# Nanobody recognition of a Bdellovibrionales alpha/beta hydrolase

The target was an alpha/beta hydrolase from Bdellovibrionales, possibly one domain of a larger protein.

Target sequence: MSHKITYRQRGQGPTLLLLHGYGGSIHHWDSVAESLSQNYRVVVPNLSHVYMSSDKLFFTVQVEVLAKFISENFPGEKVNIAGLSYGGALSWALAAQHPNLVKTVALINPMVADPVKHFLPKELRFFFSIPLNLKSIYVMLSTPMGAAFLKRAAQIFRDERSEGAAGVENLKGRKLQFVAHMIHHFSWILRSEDWQYWNRKLFNYRGECRLIFDEQDLLFNKEAYKKFASHIGCDDVIVVTGCGHLAIKTQPELISQHIREFIEAALAA

Starting nanobody: QVQLQESGGGLVQAGGSLRLSCAVSGITEEIYARYWYRQAPGKQRELVAIITLSGNTDYADSAKGRFTISRDNTKNTVYLQMDNLKPEDTAVYYCNAGDLSSRYWGQGTQVTVSS

This is the structural model for those sequences.
Amino acid sequence: MSHKITYRQRGQGPTLLLLHGYGGSIHHWDSVAESLSQNYRVVVPNLSHVYMSSDKLFFTVQVEVLAKFISENFPGEKVNIAGLSYGGALSWALAAQHPNLVKTVALINPMVADPVKHFLPKELRFFFSIPLNLKSIYVMLSTPMGAAFLKRAAQIFRDERSEGAAGVENLKGRKLQFVAHMIHHFSWILRSEDWQYWNRKLFNYRGECRLIFDEQDLLFNKEAYKKFASHIGCDDVIVVTGCGHLAIKTQPELISQHIREFIEAALAA
Amino acid sequence: QVQLQESGGGLVQAGGSLRLSCAVSGITEEIYARYWYRQAPGKQRELVAIITLSGNTDYADSAKGRFTISRDNTKNTVYLQMDNLKPEDTAVYYCNAGDLSSRYWGQGTQVTVSS
């Protein structure tokens, strides 16, 4: 029995899937989906249950779940896909693994490396480079050093127009649990055989790809994005500034323009 | 509960062939990927081959060109055809299956390739 993925749909035309990131929601895409629905059949699947069905990430399995979703809901059609962060990594993997399902792929601040290693101060990287159970991660994050780490993590999700630093006082509870789950899941990926399989697939994709990244993204630096683009052979790279990691929420008009221009160019060719 | 049972291992002369089978029972969720791994004495377990729900396959460099993963969905069984076997292929071979929630392992089958 396959998992049912619910989705929202707007507009008519060529199909465009918008994949939200880990811990995100379909609402992260609201403004982009409104804009692009004037040109496309915009489909925003709810990936929360796909991401949270296990306390371990099975990246290859998640790619296959999405491939099944596409083939069942849009039979006989190559779809356009755009993905943010973890959804970007899945979008690229889906295009690489299933090129017959995907016409174009746009990657917005995609997950390109281990976010724990890029995000952690170097003094802490050793302690989080091994797979820890979720409770151990939560306890570590509850220390004063963990509180400093959570404050940095909150800056990644500054899509909220919270007044000043109000978000810092709310780092306990939900944000602590989210960061603990993120660390747990991605430390598991570092050790999983899925990552080796995934890296081999990187070299086989030759389809239409646009990489959109913010050079001031706190989760990954400019060099990580450039290395990724070179690794996958993506020549179409758009660098933005001032958007932050959640660019689809903070600068939705700019992101929509770059997605539209990319898809229209691919359709004309 | 999902259970995996490997079979088909044994002793074979270098240059020979073996076909491993892995039957899956107790499936309650869709199986999205199936894997063969192997572990030689004193070495880390390594991926040998993958077949996905959609039928895509991939192989480790050491297996490419000599091994073929395939499946029979009516029997819930995955196979590893191993040709031109070499002594360095000696290992315990494990199958693995992944649904969205969990990853399941078999107990392994010994393959021994004599020189």
């Amino acid at each position: 029995m396959s998992h049912k993925i619910t989705y929202r749909q707007r507009g008519q035309g060529p199909t465009l899937l918008l994949l939200h990131g880990y811990g995100g929601s379909i609402h992260h895409w609201d403004s982009v989906a409104e804009s692009l629905s004037q040109n496309y059949r915009v489909v925003v699947p709810n990936l929360s249950h796909v991401y949270m069905s296990s306390d371990k990430l099975f990246f290859t399995v998640q790619v296959e779940v999405l491939a099944k979703f596409i083939s069942e809901n849009f039979p006989g059609e190559k779809v356009n896909i755009a993905g943010l962060s973890y959804g970007g990594a899945l979008s690229w993997a889906l295009a690489a693994q299933h090129p017959n399902l995907v016409k174009t792929v746009a990657l917005i601040n995609p997950m390109v490396a281990d976010p724990v290693k890029h995000f952690l101060p170097k003094e802490l990287r050793f302690f989080f480079s091994i797979p820890l159970n979720l409770k151990s991660i939560y306890v570590m994050l509850s220390t004063p050093m963990g509180a400093a780490f959570l404050k940095r993590a909150a800056q990644i999700f500054r899509d909220e127009r919270s007044e000043g630093a109000a978000g810092v006082e709310n780092l306990k509870g939900r944000k602590l649990q989210f960061v603990a789950h993120m660390i747990h899941h991605f430390s598991w990926i570092l050790r999983s055989e899925d990552w080796q399989y995934w890296n081999r697939k990187l070299f086989n994709y030759r389809g239409e790809c646009r990489l959109i990244f913010d050079e001031q993204d706190l989760l990954f630096n400019k060099e990580a994005y450039k290395k990724f683009a070179s690794h996958i052979g993506c020549d179409d790279v758009i660098v933005v500034t001032g958007c932050g990691h959640l660019a689809i929420k903070t600068q939705p008009e700019l992101i929509s323009q770059h997605i539209r221009e990319f898809i229209e160019a691919a359709l004309a060719a | 509960q999902v259970q995996l049972q490997e079979s088909g291992g044994g002793l074979v002369q270098a240059g020979g062939s073996l076909r491993l089978s892995c039957a899956v029972s107790g499936i309650t969720e869709e199986i999205y990927a199936r894997y063969w791994y192997r572990q030689a004495p004193g070495k880390q377990r390594e991926l040998v081959a993958i077949i996905t729900l959609s039928g895509n396959t991939d192989y480790a460099d050491s297996a490419k060109g000599r091994f073929t993963i395939s499946r029979d969905n009516t029997k819930n069984t995955v196979y590893l055809q191993m040709d031109n076997l070499k002594p360095e292929d000696t290992a315990v071979y494990y199958c693995n299956a992944g649904d969205l929630s969990s990853r399941y392992w078999g107990q392994g089958t010994q393959v021994t390739v004599s020189s």

The site on the target comprised a helical face running from T60 to K68, a second from E193 to K201, and nearby residues including H3, S53, S54, F58 and Q97. Both chains are numbered sequentially, without an antibody numbering scheme. All structures and outcomes described here were computed, and none was measured. Each variant was built on the best design so far, the incumbent, and compared with it.

## The CDR1 side of the interface

In silico, Y32W lowered affinity for the target. The binder's Y32, in CDR1, had rested against target residues V61, E64 and V65, whereas the tryptophan variant could not be placed with confidence. The larger indole may have fitted this helical surface poorly.

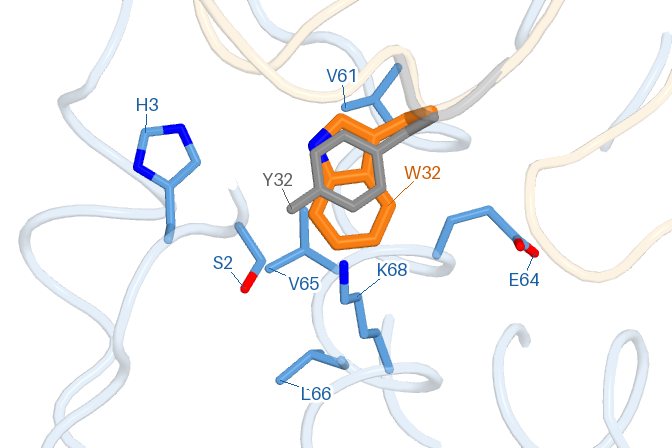
Y32W laid onto the earlier pose near target V61, E64, V65 and K68, with the old side chain gray, the new one orange and target residues blue. The close-ups each come from a single predicted structure, whose polar contacts are dashed; the discussion ignores those that don't recur across predictions.

The predicted effect of Y32H with L53Y was negative, and no reliable complex emerged. Histidine offered a smaller, more polar ring at position 32, while tyrosine enlarged a CDR2 residue that had only grazed target E64 and K68. Either could have been responsible.

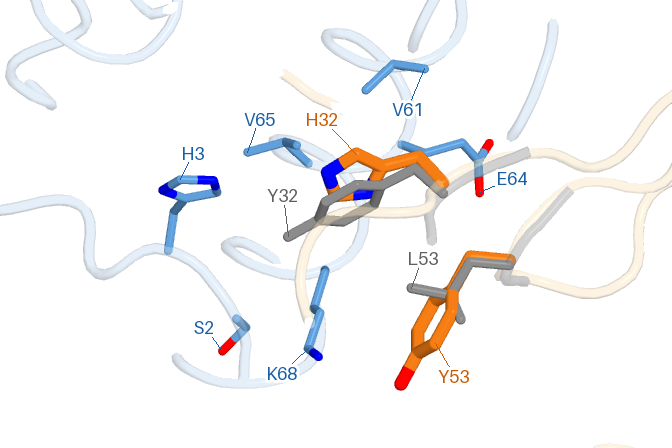
Y32H and L53Y laid onto the earlier pose, with target V61, E64, V65 and K68.

Once Y35I and S101K were introduced, the nanobody became a tighter binder in the model, and this variant became the incumbent. In CDR1, Y35 had lightly touched target T60 and D194, and isoleucine instead brushed target F58. In CDR3, lysine kept the serine's backbone hydrogen bond to target S54. These small differences did not explain the gain.

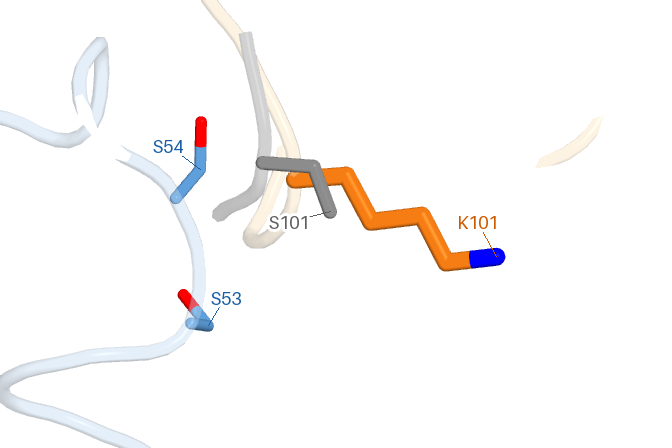
S101K beside target S53 and S54.

I35Y with K101D seemed to diminish predicted affinity sharply, leaving no credible pose to preserve the hydrogen bond to target S54. Because restoring Y35 left the variant differing from the starting nanobody only at position 101, suspicion fell on the aspartate and its negative charge.

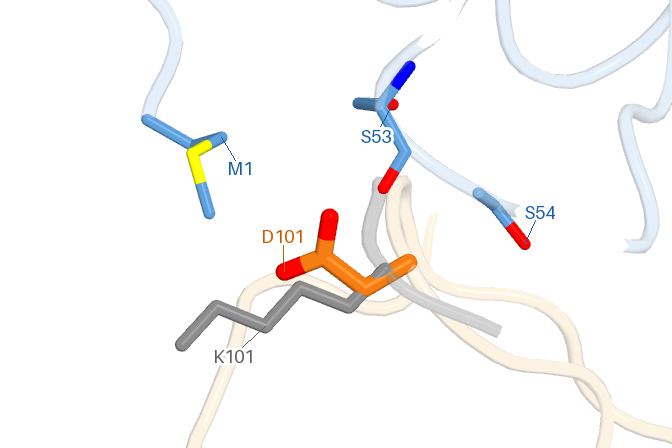
K101D beside target M1, S53 and S54.

## The central helix and its flanks

Y32W and D99F, applied to the incumbent, yielded a much looser binder by prediction. The binder's D99, in CDR3, had scarcely reached target V61. Phenylalanine might have offered a hydrophobic contact there, but the complex was too uncertain to show one. Since Y32W had already been unfavorable alone, the part played by D99F remained open.

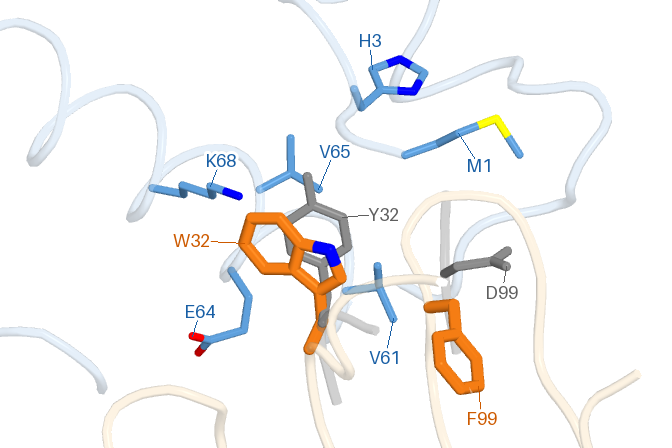
Y32W and D99F near target H3, V61, E64 and V65.

In silico, D58E with N96G lowered affinity greatly and left the binding mode unresolved. The binder's D58, in CDR2, had packed against and hydrogen bonded to target Y197 while forming a salt bridge with target K201. Glutamate retained the charge but may have reached too far. Alternatively, glycine in place of N96, which only skimmed target F58, may have loosened the base of CDR3.

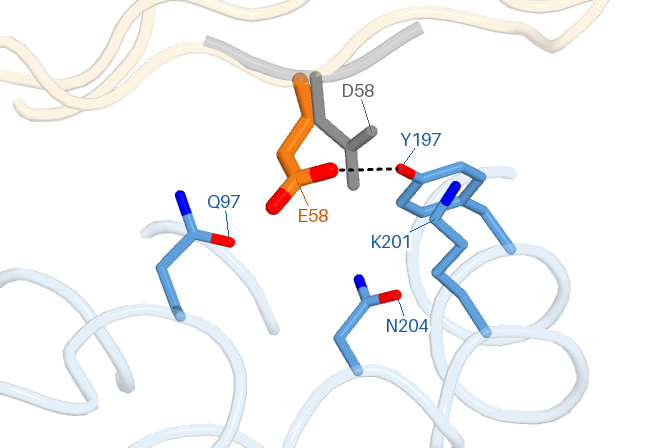
D58E near target Q97, Y197 and K201.

The computed effect of Y32W with S102D was strongly negative. No dependable pose remained to replace the tyrosine's packing on target V61, E64 and V65. The binder's S102 had been a marginal neighbor of target S54, and the effect of an acid there could not be separated from that of the tryptophan.

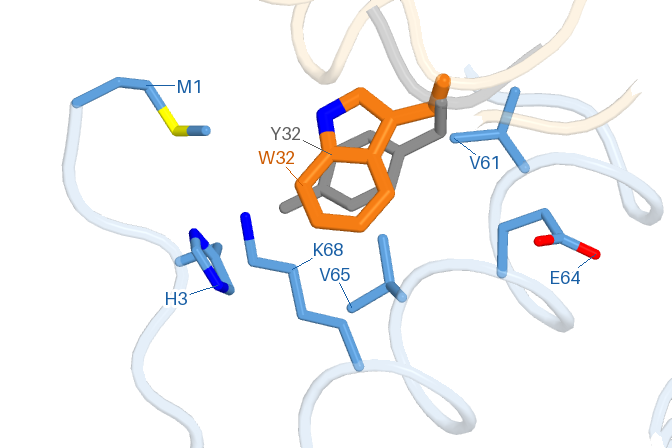
Y32W near target V61, E64, V65 and K68.

Once Y32N and L100W were introduced, the nanobody became a far weaker predicted binder, with no trustworthy placement. The binder's L100, in CDR3, had packed against target H3 and S53, with a backbone hydrogen bond to the latter. Tryptophan may have crowded that space, while asparagine removed the aromatic surface at position 32.

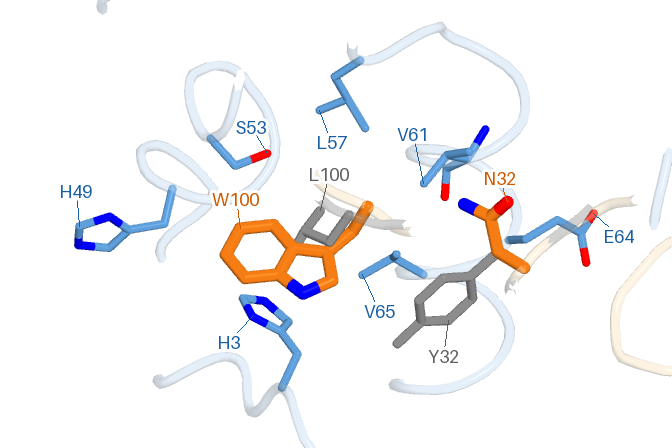
L100W and Y32N laid onto the earlier pose, with target H3, S53, V61, E64 and V65.

I50F with L100R seemed to diminish modelled affinity severely, and the pose was again uncertain. The binder's I50, in CDR2, had lain against target T60. Added bulk there, or a long charged side chain where leucine had met target H3 and S53, could each have disrupted the fit.

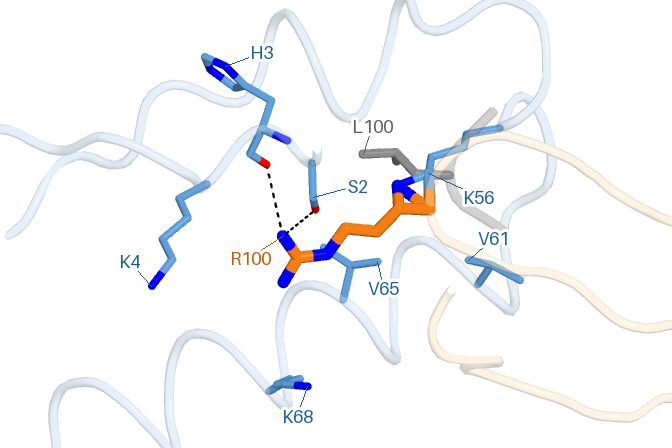
L100R near target H3, K56, V61 and V65.

## CDR3 and the surface around target F58

K101R and R103Y, applied together, yielded a tighter predicted binder, which became the incumbent. R101 preserved the backbone hydrogen bond to target S54. The binder's R103 had packed on target K56 and F58, whereas tyrosine lay against F58, V61 and D194 and hydrogen bonded to D194. A ring with a polar tip plausibly suited this hydrophobic patch bordered by an acid, although neither mutation was tested alone. Elsewhere, binder E30 and N56 gained packing on target K68 and H98, respectively, and binder D58 lost its packing on target Y197.

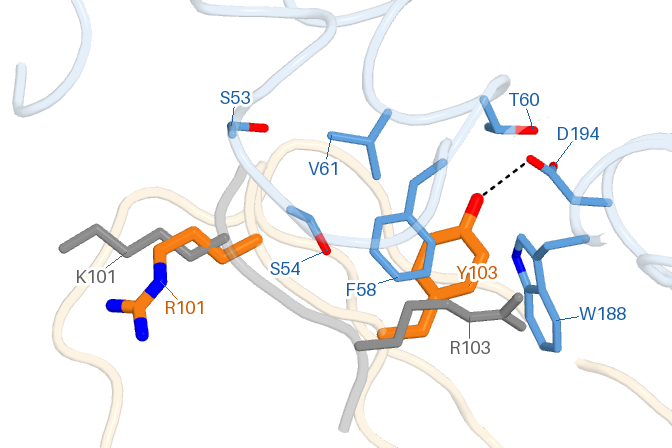
R103Y and K101R with target S53, S54, F58, V61 and D194.

In silico, G98N with Y103R lowered affinity substantially. The binder's G98 had barely reached target V61, and asparagine now packed on target F58. Arginine at 103 also touched F58 but lost the tyrosine's contacts with V61 and D194. A hydrogen bond gained between binder T52 and target E64 evidently did not compensate.

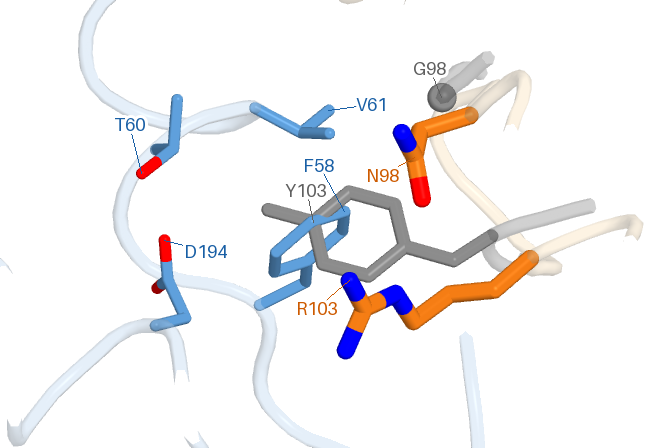
Y103R and G98N with target F58, T60, V61 and D194.

The predicted effect of E30I with Y103R was strongly negative. In CDR1, isoleucine packed on target S2 and K68 but could not maintain the glutamate's salt bridge to K68. R103 again held only target F58, and binder R101 lost its hydrogen bond to target S54, despite some new contacts elsewhere. Both variants restoring R103 had thus fared badly, which supported a role for the tyrosine without isolating it.

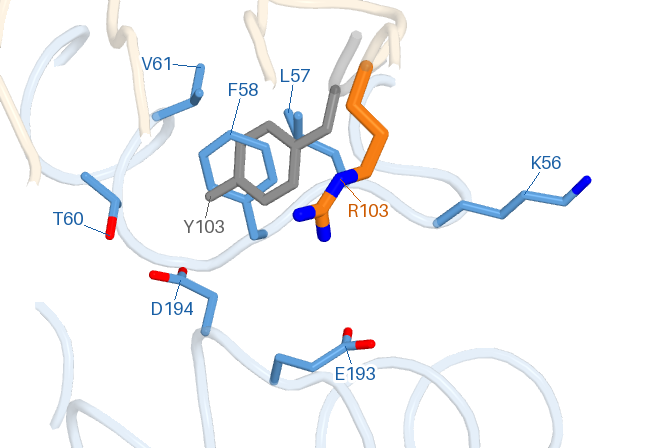
Y103R near target K56, F58, V61 and D194.

## CDR2 between target Q97 and K201

Once N56Y was introduced, the nanobody became a tighter binder in the calculation, and the mutation was carried forward. The binder's N56 had hydrogen bonded to target H98 and the backbone of Q97. Tyrosine gave up those bonds, packed on Q97 and reached target K201 with a hydrogen bond. Binder T52 and S54 also gained hydrogen bonds to target E64, and binder D58 regained its packing on target Y197, although binder E30 packed less against target K68. The longer side chain may have seated CDR2 better as a whole.

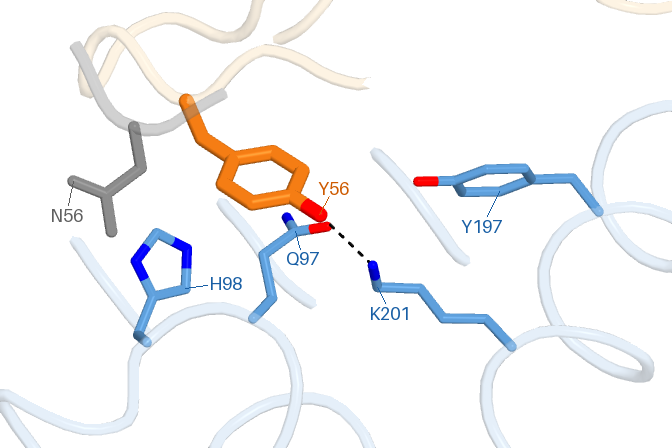
N56Y with target Q97, H98, Y197 and K201.

Y56F seemed to diminish predicted affinity. Phenylalanine still packed on target Q97, but the hydrogen bond to target K201 disappeared, and a new backbone bond from binder S54 to target E64 did not offset it. As the mutation removed only the hydroxyl, that group appeared to contribute to the advantage of Y56.

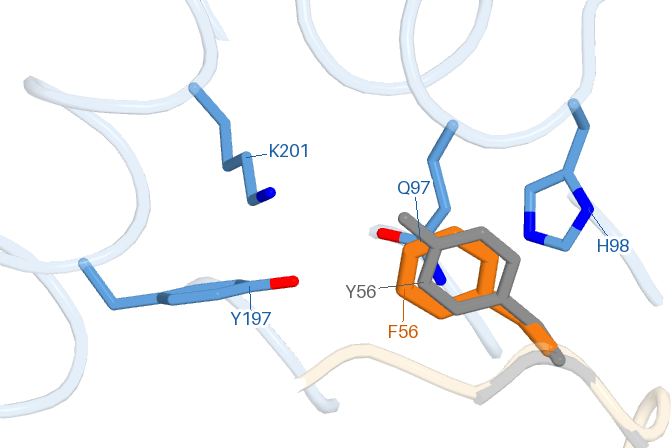
Y56F with target Q97, H98, Y197 and K201.

## Contacts near the target's N-terminus

E30Y and S102A, applied to the incumbent, yielded a looser binder in the model. Tyrosine packed on target S2 and K68 at the expense of the salt bridge, while binder position 102 remained in only slight contact with target F58. The lost charge pair was the likelier cause.

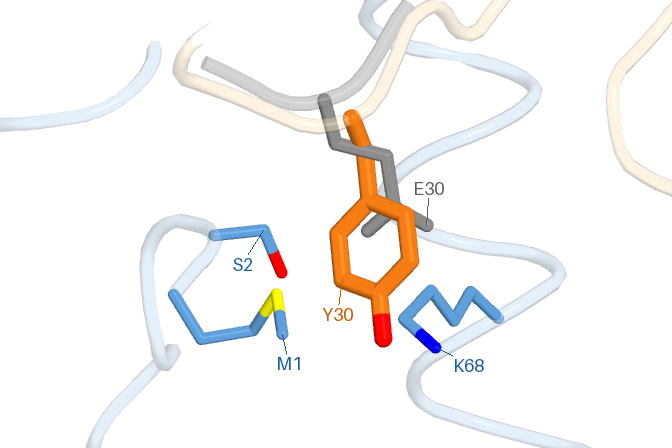
E30Y near target M1, S2 and K68.

In silico, D99E with L100V lowered affinity markedly. Binder position 99 stayed peripheral. L100 had by then packed against target H3, V50, S53 and V61, but the shorter valine retained only the H3 packing and the backbone bond to S53. Binder Y103 also shifted toward target K56 and away from V61 and D194. An underfilled space may have unsettled CDR3, although the glutamate could have contributed.

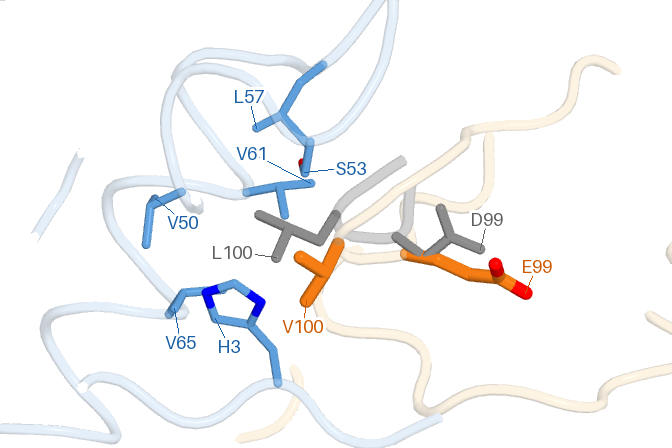
L100V and D99E with target H3, V50, S53, L57 and V61.

The computed effect of E30F was strongly negative. Phenylalanine could not form the salt bridge to target K68, and no convincing pose was obtained. Together with the isoleucine and tyrosine variants, this single mutation suggested that hydrophobic contact was a poor substitute for charge at binder position 30.

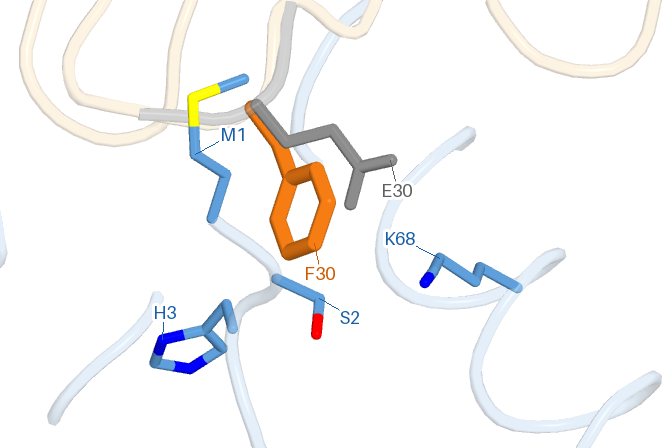
E30F laid onto the earlier pose near target M1, S2, H3 and K68.

## The interface as a whole

The best design was the variant that introduced N56Y, and it differed from the start by Y35I, N56Y, S101R and R103Y. It was predicted to bind far better than the starting nanobody, with a confidently modelled interface.

Final nanobody: QVQLQESGGGLVQAGGSLRLSCAVSGITEEIYARIWYRQAPGKQRELVAIITLSGYTDYADSAKGRFTISRDNTKNTVYLQMDNLKPEDTAVYYCNAGDLRSYYWGQGTQVTVSS

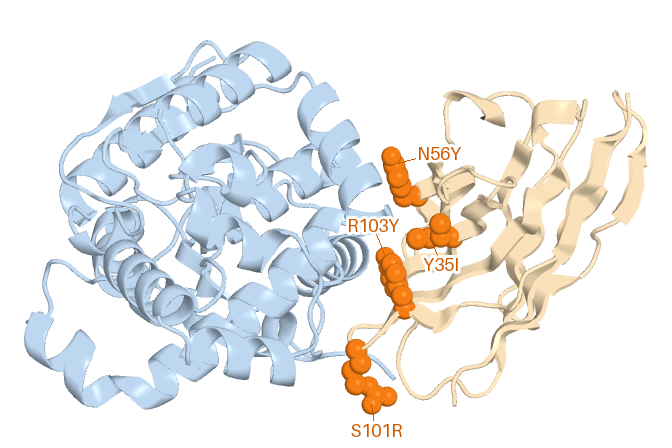
The final complex, with the target pale blue, the binder pale orange and the side chains that differ from the start as orange spheres.

The predictions favored a binder that paired acids with the target's lysines, E30 with K68 and the short D58 with K201. Between these, they favored closely fitted side chains: binder Y32 on target V61, E64 and V65, and binder L100 among target H3, V50, S53 and V61. Tyrosines able both to pack and to hydrogen bond suited position 56, against target Q97 and K201, and position 103, against target F58, V61 and D194. Small hydroxyl residues at binder positions 52 and 54 engaged target E64, and framework residues Y37, R45 and L47 covered target E193 and Y197. Position 101 bound target S54 through its backbone and carried a basic side chain in the favored designs.

The clearest changes to avoid, according to the predictions, were tryptophan at 32, phenylalanine at 30 and loss of the hydroxyl at 56. Evidence from paired mutations also argued, less firmly, against other replacements of E30 or Y32, lengthening D58, replacing L100, placing an acid at 101 and returning arginine to 103.